Reading a nanobody interface with a nucleotidyltransferase

The starting design is a 120-residue nanobody that rests all three of its CDR loops against a mostly helical surface of its target, a nucleotidyltransferase. All structures and binding effects described here are computed, and none has been measured.

Target: MEYNLTKKEIRLDRKINELDRFVLDFCRLLDEYVLVSGYVSIIFGRSRATEDVDLLIPKMDIEEFSKRWEKIQNSGFECINTTEINEALAILNEGSNIRFSRKGKSIPNMEFKFIQNDIHKYSFGNKIKVIMKDETLYISSLEMQIAYKLMLGKEGNRKDLEDAKHIYELFKEKLNNEELLKLIRELNSEKEFELIK

Starting nanobody: QVQLQESGGGLVQAGGSLRLSCAASGSKRIFLAMDWDRQAPGKQRELVATIFINGTTEYADSVKGRFTISRDNAKNTVYLQMNSLKPEDTAVYYCNAARLTPKPDTRNYWGQGTQVTVSS

The two are predicted to dock like this:
């Protein structure tokens, strides 16, 4: 594993598994996106299963969304929530996600959500490129991923604290500590950070 | 309650400069991302620039190289330095932020806007 801080690129020696193939196949249908939360921990070696992959994408109007929807449908994916484009867009505009899976499957699914808040904006604007062999993905920054997982850990979700600890320990020599501490402070997660140090 | 207050607008000749300020009050915490948007009469509001808490910035193509967004965390204030102004930059400029609330809802904070008018 190599992390190039200047380029904001991480090279992984990871073999592409079935979940990774699902993510890669879906994301190549998109122009801009960022992967967040649980899948980010899994690609860096967290030993846990997931049925869901979380994706943030810039807001689209109905014309843009319809083009994307058709491309996704024509590429062997389907929306689990609805078959109606206008209903799907309404769900997204309300701040909820829609879920895509391969046609005829219920798992894994891509939880597709519009960028809406400063956490989402930060994740998207500071995304990192991940290279697995010849494949490319975009993920949230490591500092934001850690801070976000610590915030989720306030609700007693032990899995989120373990995800944060895993990334922190794996990358602590490469993290921007000033940035990390600013994010933790603004998410009120200083106590959770002390638990994982 | 968080309040955003824009200032610094006015009338300027093409090629001139203005500096906009956005002061945030009612919270000691700073936003992870803050934006400047603008809206010309009869047009949709457009994103102009974003600054993140880590100091990175993003710009609309129409303003790259002419506008600079910055922040002073001690004053909880965001600035937009606008140079080489064009008549096309005439608009009401708004600062805004969105913060995740304890519930899943997102809270948007907008200022009232400041008018920028660039004469030809």
């Amino acid at each position: 594993m190599e992390y190039n801080l200047t380029k904001k690129e991480i090279r992984l020696d990871r073999k592409i598994n079935e979940l990774d193939r699902f993510v890669l196949d879906f994301c190549r249908l998109l122009d801009e996106y960022v992967l967040v939360s649980g899948y980010v921990s899994i690609i860096f070696g967290r030993s846990r299963a997931t049925e869901d992959v979380d994706l943030l994408i810039p807001k689209m109007d109905i014309e843009e969304f319809s083009k994307r929807w058709e491309k996704i449908q024509n590429s062997g994916f389907e929306c689990i929530n609805t078959t109606e484009i206008n209903e799907a867009l309404a769900i997204l505009n309300e701040g909820s996600n829609i879920r895509f899976s391969r046609k005829g499957k219920s798992i894994p699914n891509m939880e597709f959500k519009f960028i809406q808040n400063d956490i989402h904006k930060y994740s998207f604007g500071n995304k990192i490129k991940v290279i697995m062999k010849d494949e490319t993905l975009y993920i949230s920054s490591l500092e934001m991923q850690i801070a976000y997982k610590l915030m989720l850990g306030k609700e007693g979700n032990r899995k989120d604290l373990e995800d944060a600890k895993h990334i922190y320990e794996l990358f602590k020599e490469k993290l921007n500590n000033e940035e990390l501490l600013k994010l933790i402070r603004e998410l009120n997660s200083e106590k959770e950070f002390e638990l994982i140090k | 309650q968080v309040q955003l207050q824009e200032s610094g607008g006015g009338l300027v000749q093409a090629g001139g400069s203005l500096r906009l300020s956005c002061a945030a009050s009612g919270s000691k915490r700073i936003f992870l991302a803050m934006d400047w948007d603008r809206q010309a009469p009869g047009k949709q509001r457009e994103l102009v620039a974003t600054i993140f808490i880590n100091g990175t910035t993003e710009y609309a193509d129409s303003v790259k190289g002419r506008f600079t967004i910055s922040r002073d965390n001690a004053k909880n204030t965001v600035y937009l330095q606008m140079n080489s102004l064009k008549p096309e930059d005439t608009a009401v400029y708004y600062c805004n932020a969105a913060r995740l609330t304890p519930k899943p809802d997102t809270r948007n904070y907008w200022g009232q806007g400041t008018q920028v008018t660039v004469s030809s």

Numbering runs sequentially along each chain rather than by an antibody scheme. In CDR1, L32 and A33 lie against target D118, D35 forms a salt bridge with target K121, and R29 reaches target R185 and N188. CDR2 gathers around target Y122. CDR3 lies along target N117 to I119, with its R99 pairing with target E186.

What does N54Y do in CDR2? The candidate is predicted to bind far worse. The asparagine hydrogen-bonds to target Y122, N126 and E179, and a bulky tyrosine probably cannot reproduce that compact network. The model finds no reliable placement for the nanobody.

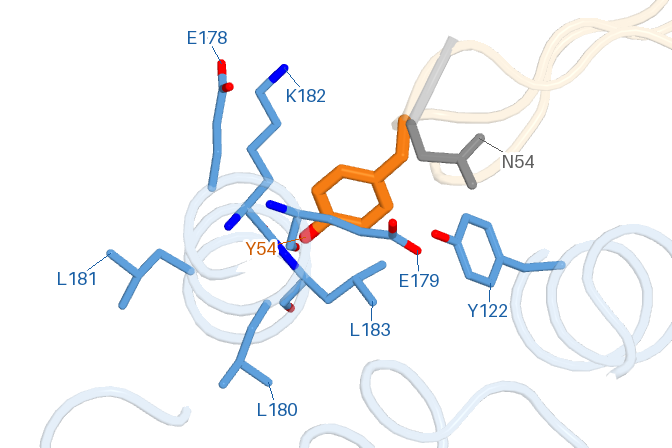
N54Y overlaid on the earlier pose near target Y122 and E179, with the old side chain gray, the new one orange and target residues blue. In every panel, a dashed line is a polar contact in that particular model; the description keeps to bonds found in a majority of the models.

How does its neighbor respond to I53G? Predicted affinity is far lower, and the docking becomes uncertain. Isoleucine rests against target Y122 and K182. Glycine removes that nonpolar surface and may also loosen the loop.

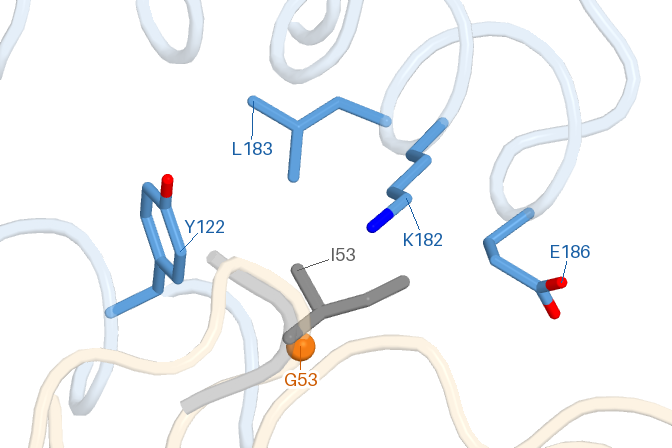
I53G overlaid on the earlier pose, beside target Y122 and K182.

What about I53A? This too is a far poorer predicted binder than the starting design, with no dependable pose. A methyl group is apparently too short to replace isoleucine against the target's tyrosine ring and lysine stem.

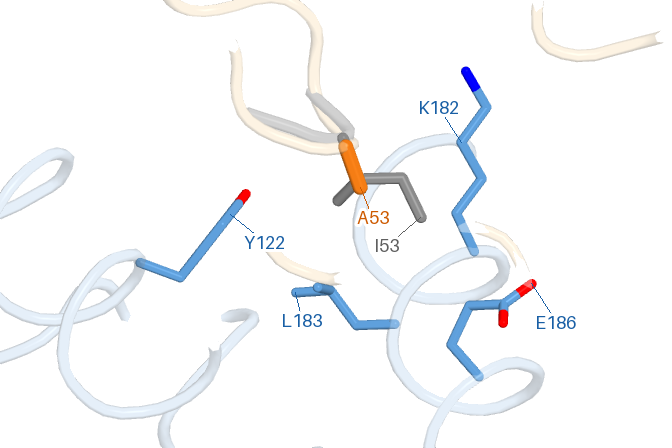
I53A overlaid on the earlier pose, beside target Y122 and K182.

How does A98V in CDR3 fare? It is predicted to bind worse. The alanine touches target N117 while its backbone hydrogen-bonds to that of target D118. Branched valine may crowd this close approach, though the resulting pose is too uncertain to tell.

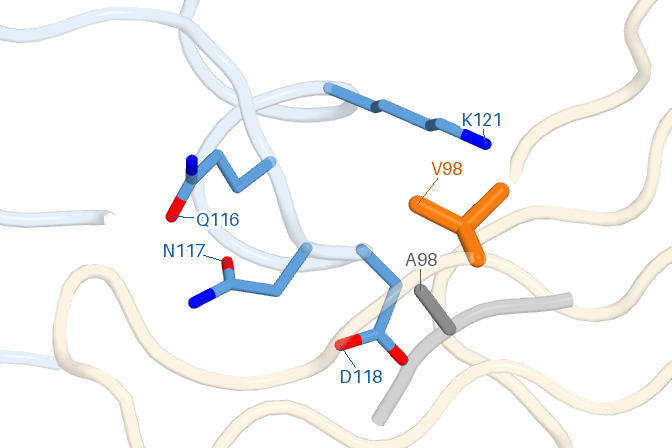
A98V placed on the earlier pose, near target N117 and D118.

What happens with F52K/R99K, spanning CDR2 and CDR3? Predicted binding is greatly reduced, and no convincing arrangement emerges. The mutations replace the ring covering target K121, Y122 and G125, along with the arginine paired with target E186. Either could be responsible, although lysine at 99 does preserve the charge.

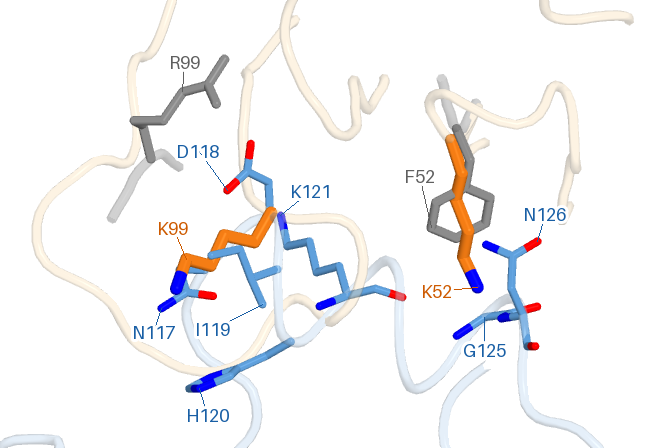
F52K/R99K placed on the earlier pose, with target D118, K121 and G125.

What comes of A33L in CDR1? Predicted binding is improved, making this the best design so far. Leucine meets the same target residues as alanine, D118 and K121, and plausibly fills the space more fully. The nanobody also shifts: its R29 gains a salt bridge to target E186 and its T50 a hydrogen bond to target K121. These gains seem to outweigh lost backbone hydrogen bonds at binder I30 and L32, and binder D35 approaching the like-charged target D118.

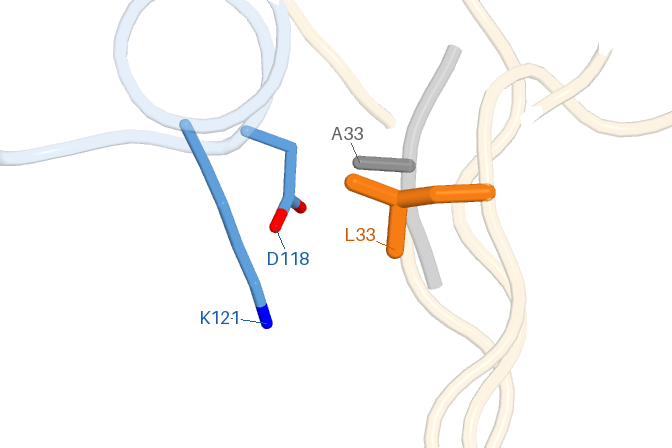
A33L beside target D118 and K121.

With A33L kept, what is the effect of T106I in CDR3? Predicted affinity is lower. In the shifted pose, threonine touches and hydrogen-bonds to target D118, whereas isoleucine has no hydroxyl and makes no lasting contact. New packing elsewhere, including binder P102 against target M151, apparently fails to compensate.

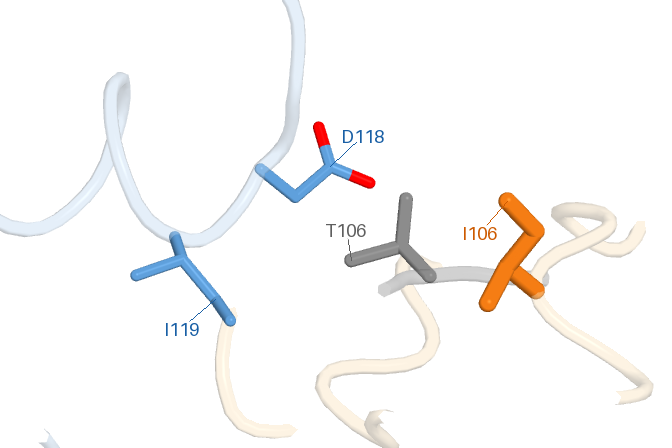
T106I near target D118 and I119.

Where does the CDR3 pair P104G/N108H lead? It gives a better predicted binder, and both mutations are carried forward. Proline rests on target Y148 and M151, which glycine only grazes, while histidine preserves asparagine's hydrogen bond to target D118. Binder D35 no longer sits close to that aspartate. Reduced repulsion may help, but this candidate cannot separate the two mutations.

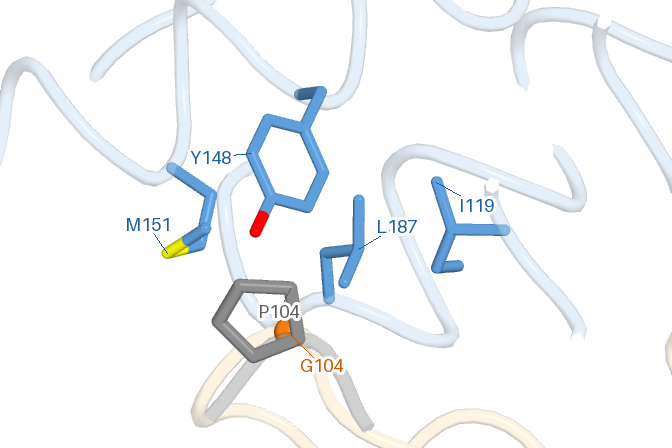
P104G among target I119, Y148, M151 and L187.

What does an aromatic ring do in I53F? Predicted binding is essentially unchanged, so isoleucine stays. Phenylalanine keeps the contacts with target Y122 and K182 and adds E179 and L183. Taken with glycine and alanine, this suggests that the site needs nonpolar bulk and that isoleucine supplies enough.

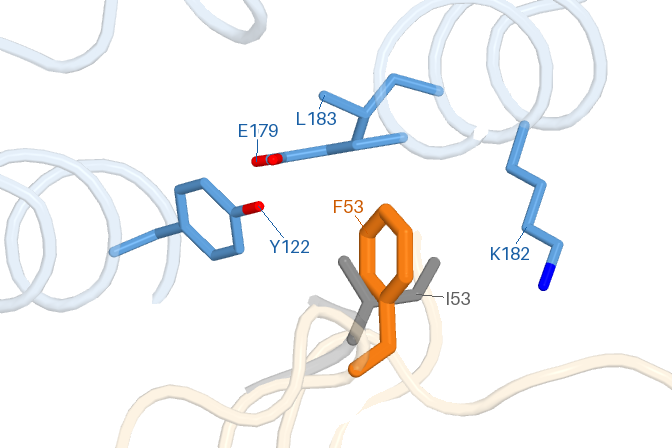
I53F with target Y122, E179, K182 and L183.

And L32F in CDR1? Predicted affinity stays about the same, and leucine is retained. The ring reaches beyond target D118 and Y122 to I119, M144, L183 and E186. Elsewhere, binder N54 gains a hydrogen bond to target Y122 while binder T56 loses one to target K8, so gains and losses may cancel.

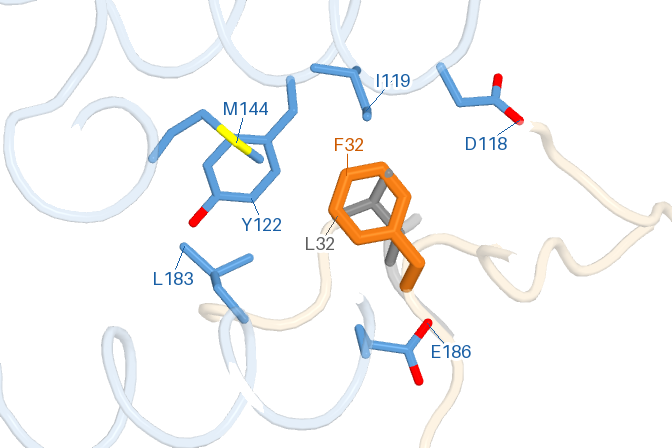
L32F among target D118, I119, Y122, M144, L183 and E186.

How does E58S in CDR2 compare? It is predicted to bind better and becomes the best design so far. Glutamate lies against target G125, whereas serine has no persistent target contact. The contacts do not explain the gain, though removing a charge that lacks a partner at the interface could help.

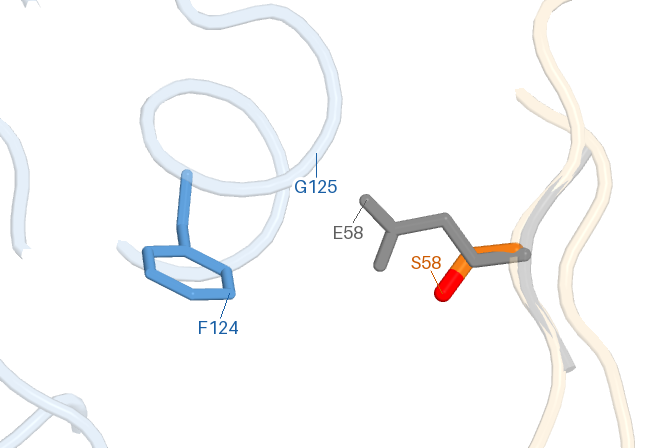
E58S near target F124 and G125.

What follows from adding R29I/L32F in CDR1? By the model, this candidate is far less likely to bind and has no well-defined pose. Isoleucine cannot form arginine's salt bridge with target E186. Since L32F alone makes little difference in the earlier background, that lost pairing is the likelier cause, although R29I is not tested separately.

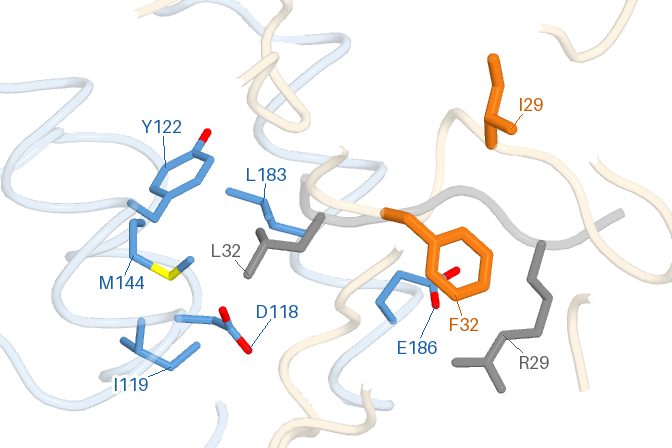
R29I/L32F superimposed on the earlier pose, with target D118, Y122 and E186.

What if G104P returns proline to CDR3? Predicted binding is reduced. The glycine backbone now hydrogen-bonds to target Y148, and proline trades that bond for side-chain contact with Y148 and M151. This comparison isolates a benefit of glycine, perhaps because its flexibility lets the backbone approach the tyrosine.

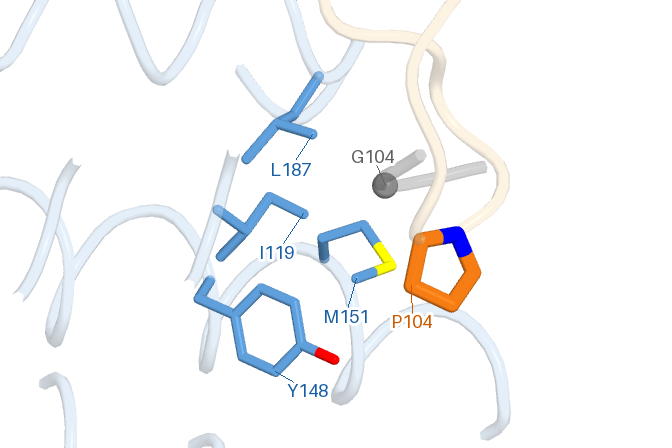
G104P beside target Y148 and M151.

How does I53F behave with E58S in place? Predicted affinity again hardly moves, and the mutation is not kept. Isoleucine already reaches target Y122, K182 and L183, and the ring's extra contact with E179 seems to add little.

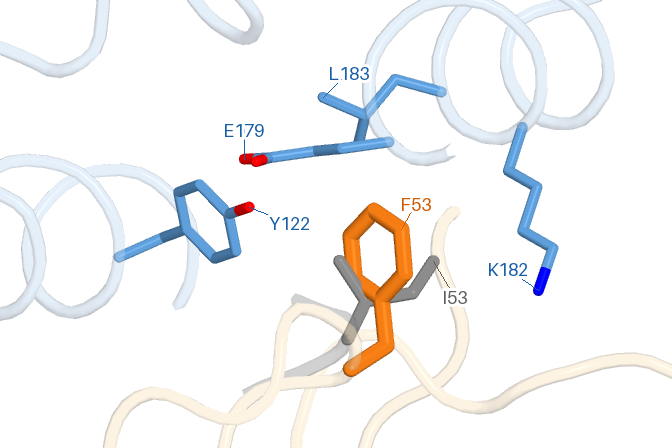
I53F against target Y122, E179, K182 and L183.

What does swapping rings with F52H do in CDR2? The candidate is predicted to bind far worse, and its placement is unreliable. Smaller, more polar histidine is probably a poor substitute for phenylalanine across target K121, Y122 and G125. That reading also fits the result for F52K/R99K.

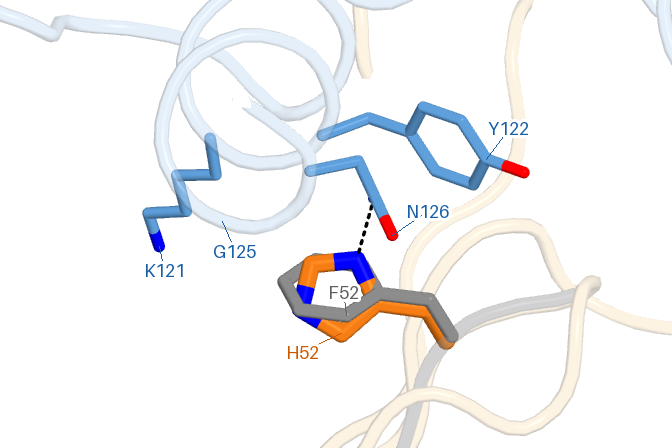
F52H superimposed on the earlier pose, near target K121, Y122, G125 and N126.

The best design overall carries A33L/E58S/P104G/N108H. It is predicted to bind far better than the starting nanobody, and its interface is modelled with confidence.

Final nanobody: QVQLQESGGGLVQAGGSLRLSCAASGSKRIFLLMDWDRQAPGKQRELVATIFINGTTSYADSVKGRFTISRDNAKNTVYLQMNSLKPEDTAVYYCNAARLTPKGDTRHYWGQGTQVTVSS

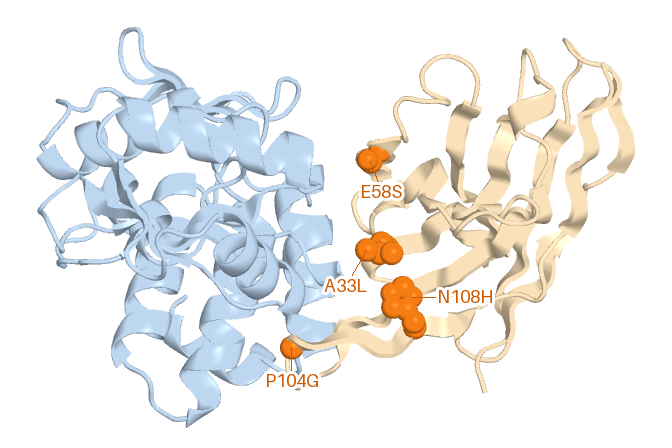
The final complex, with the target pale blue, the nanobody pale orange and side chains that differ from the start as orange spheres.

Against this target, the predictions favor a nonpolar center: binder L32, L33, F52 and I53 cover the surface around target D118, K121 and Y122. Leucine is preferred to alanine at 33, while phenylalanine at 32 or 53 is tolerated without clear benefit.

Around that center, they favor matched polar partners. Binder R29 and D35 pair with target E186 and K121 respectively, binder N54 hydrogen-bonds to target N126 and E179, and binder T106 and H108 hydrogen-bond to target D118. Serine is preferred to glutamate at 58, and glycine to proline at 104. The predictions argue against shrinking 53, making 52 polar, placing tyrosine at 54 or valine at 98, replacing the threonine at 106 with isoleucine and, probably, removing the positive charge at 29.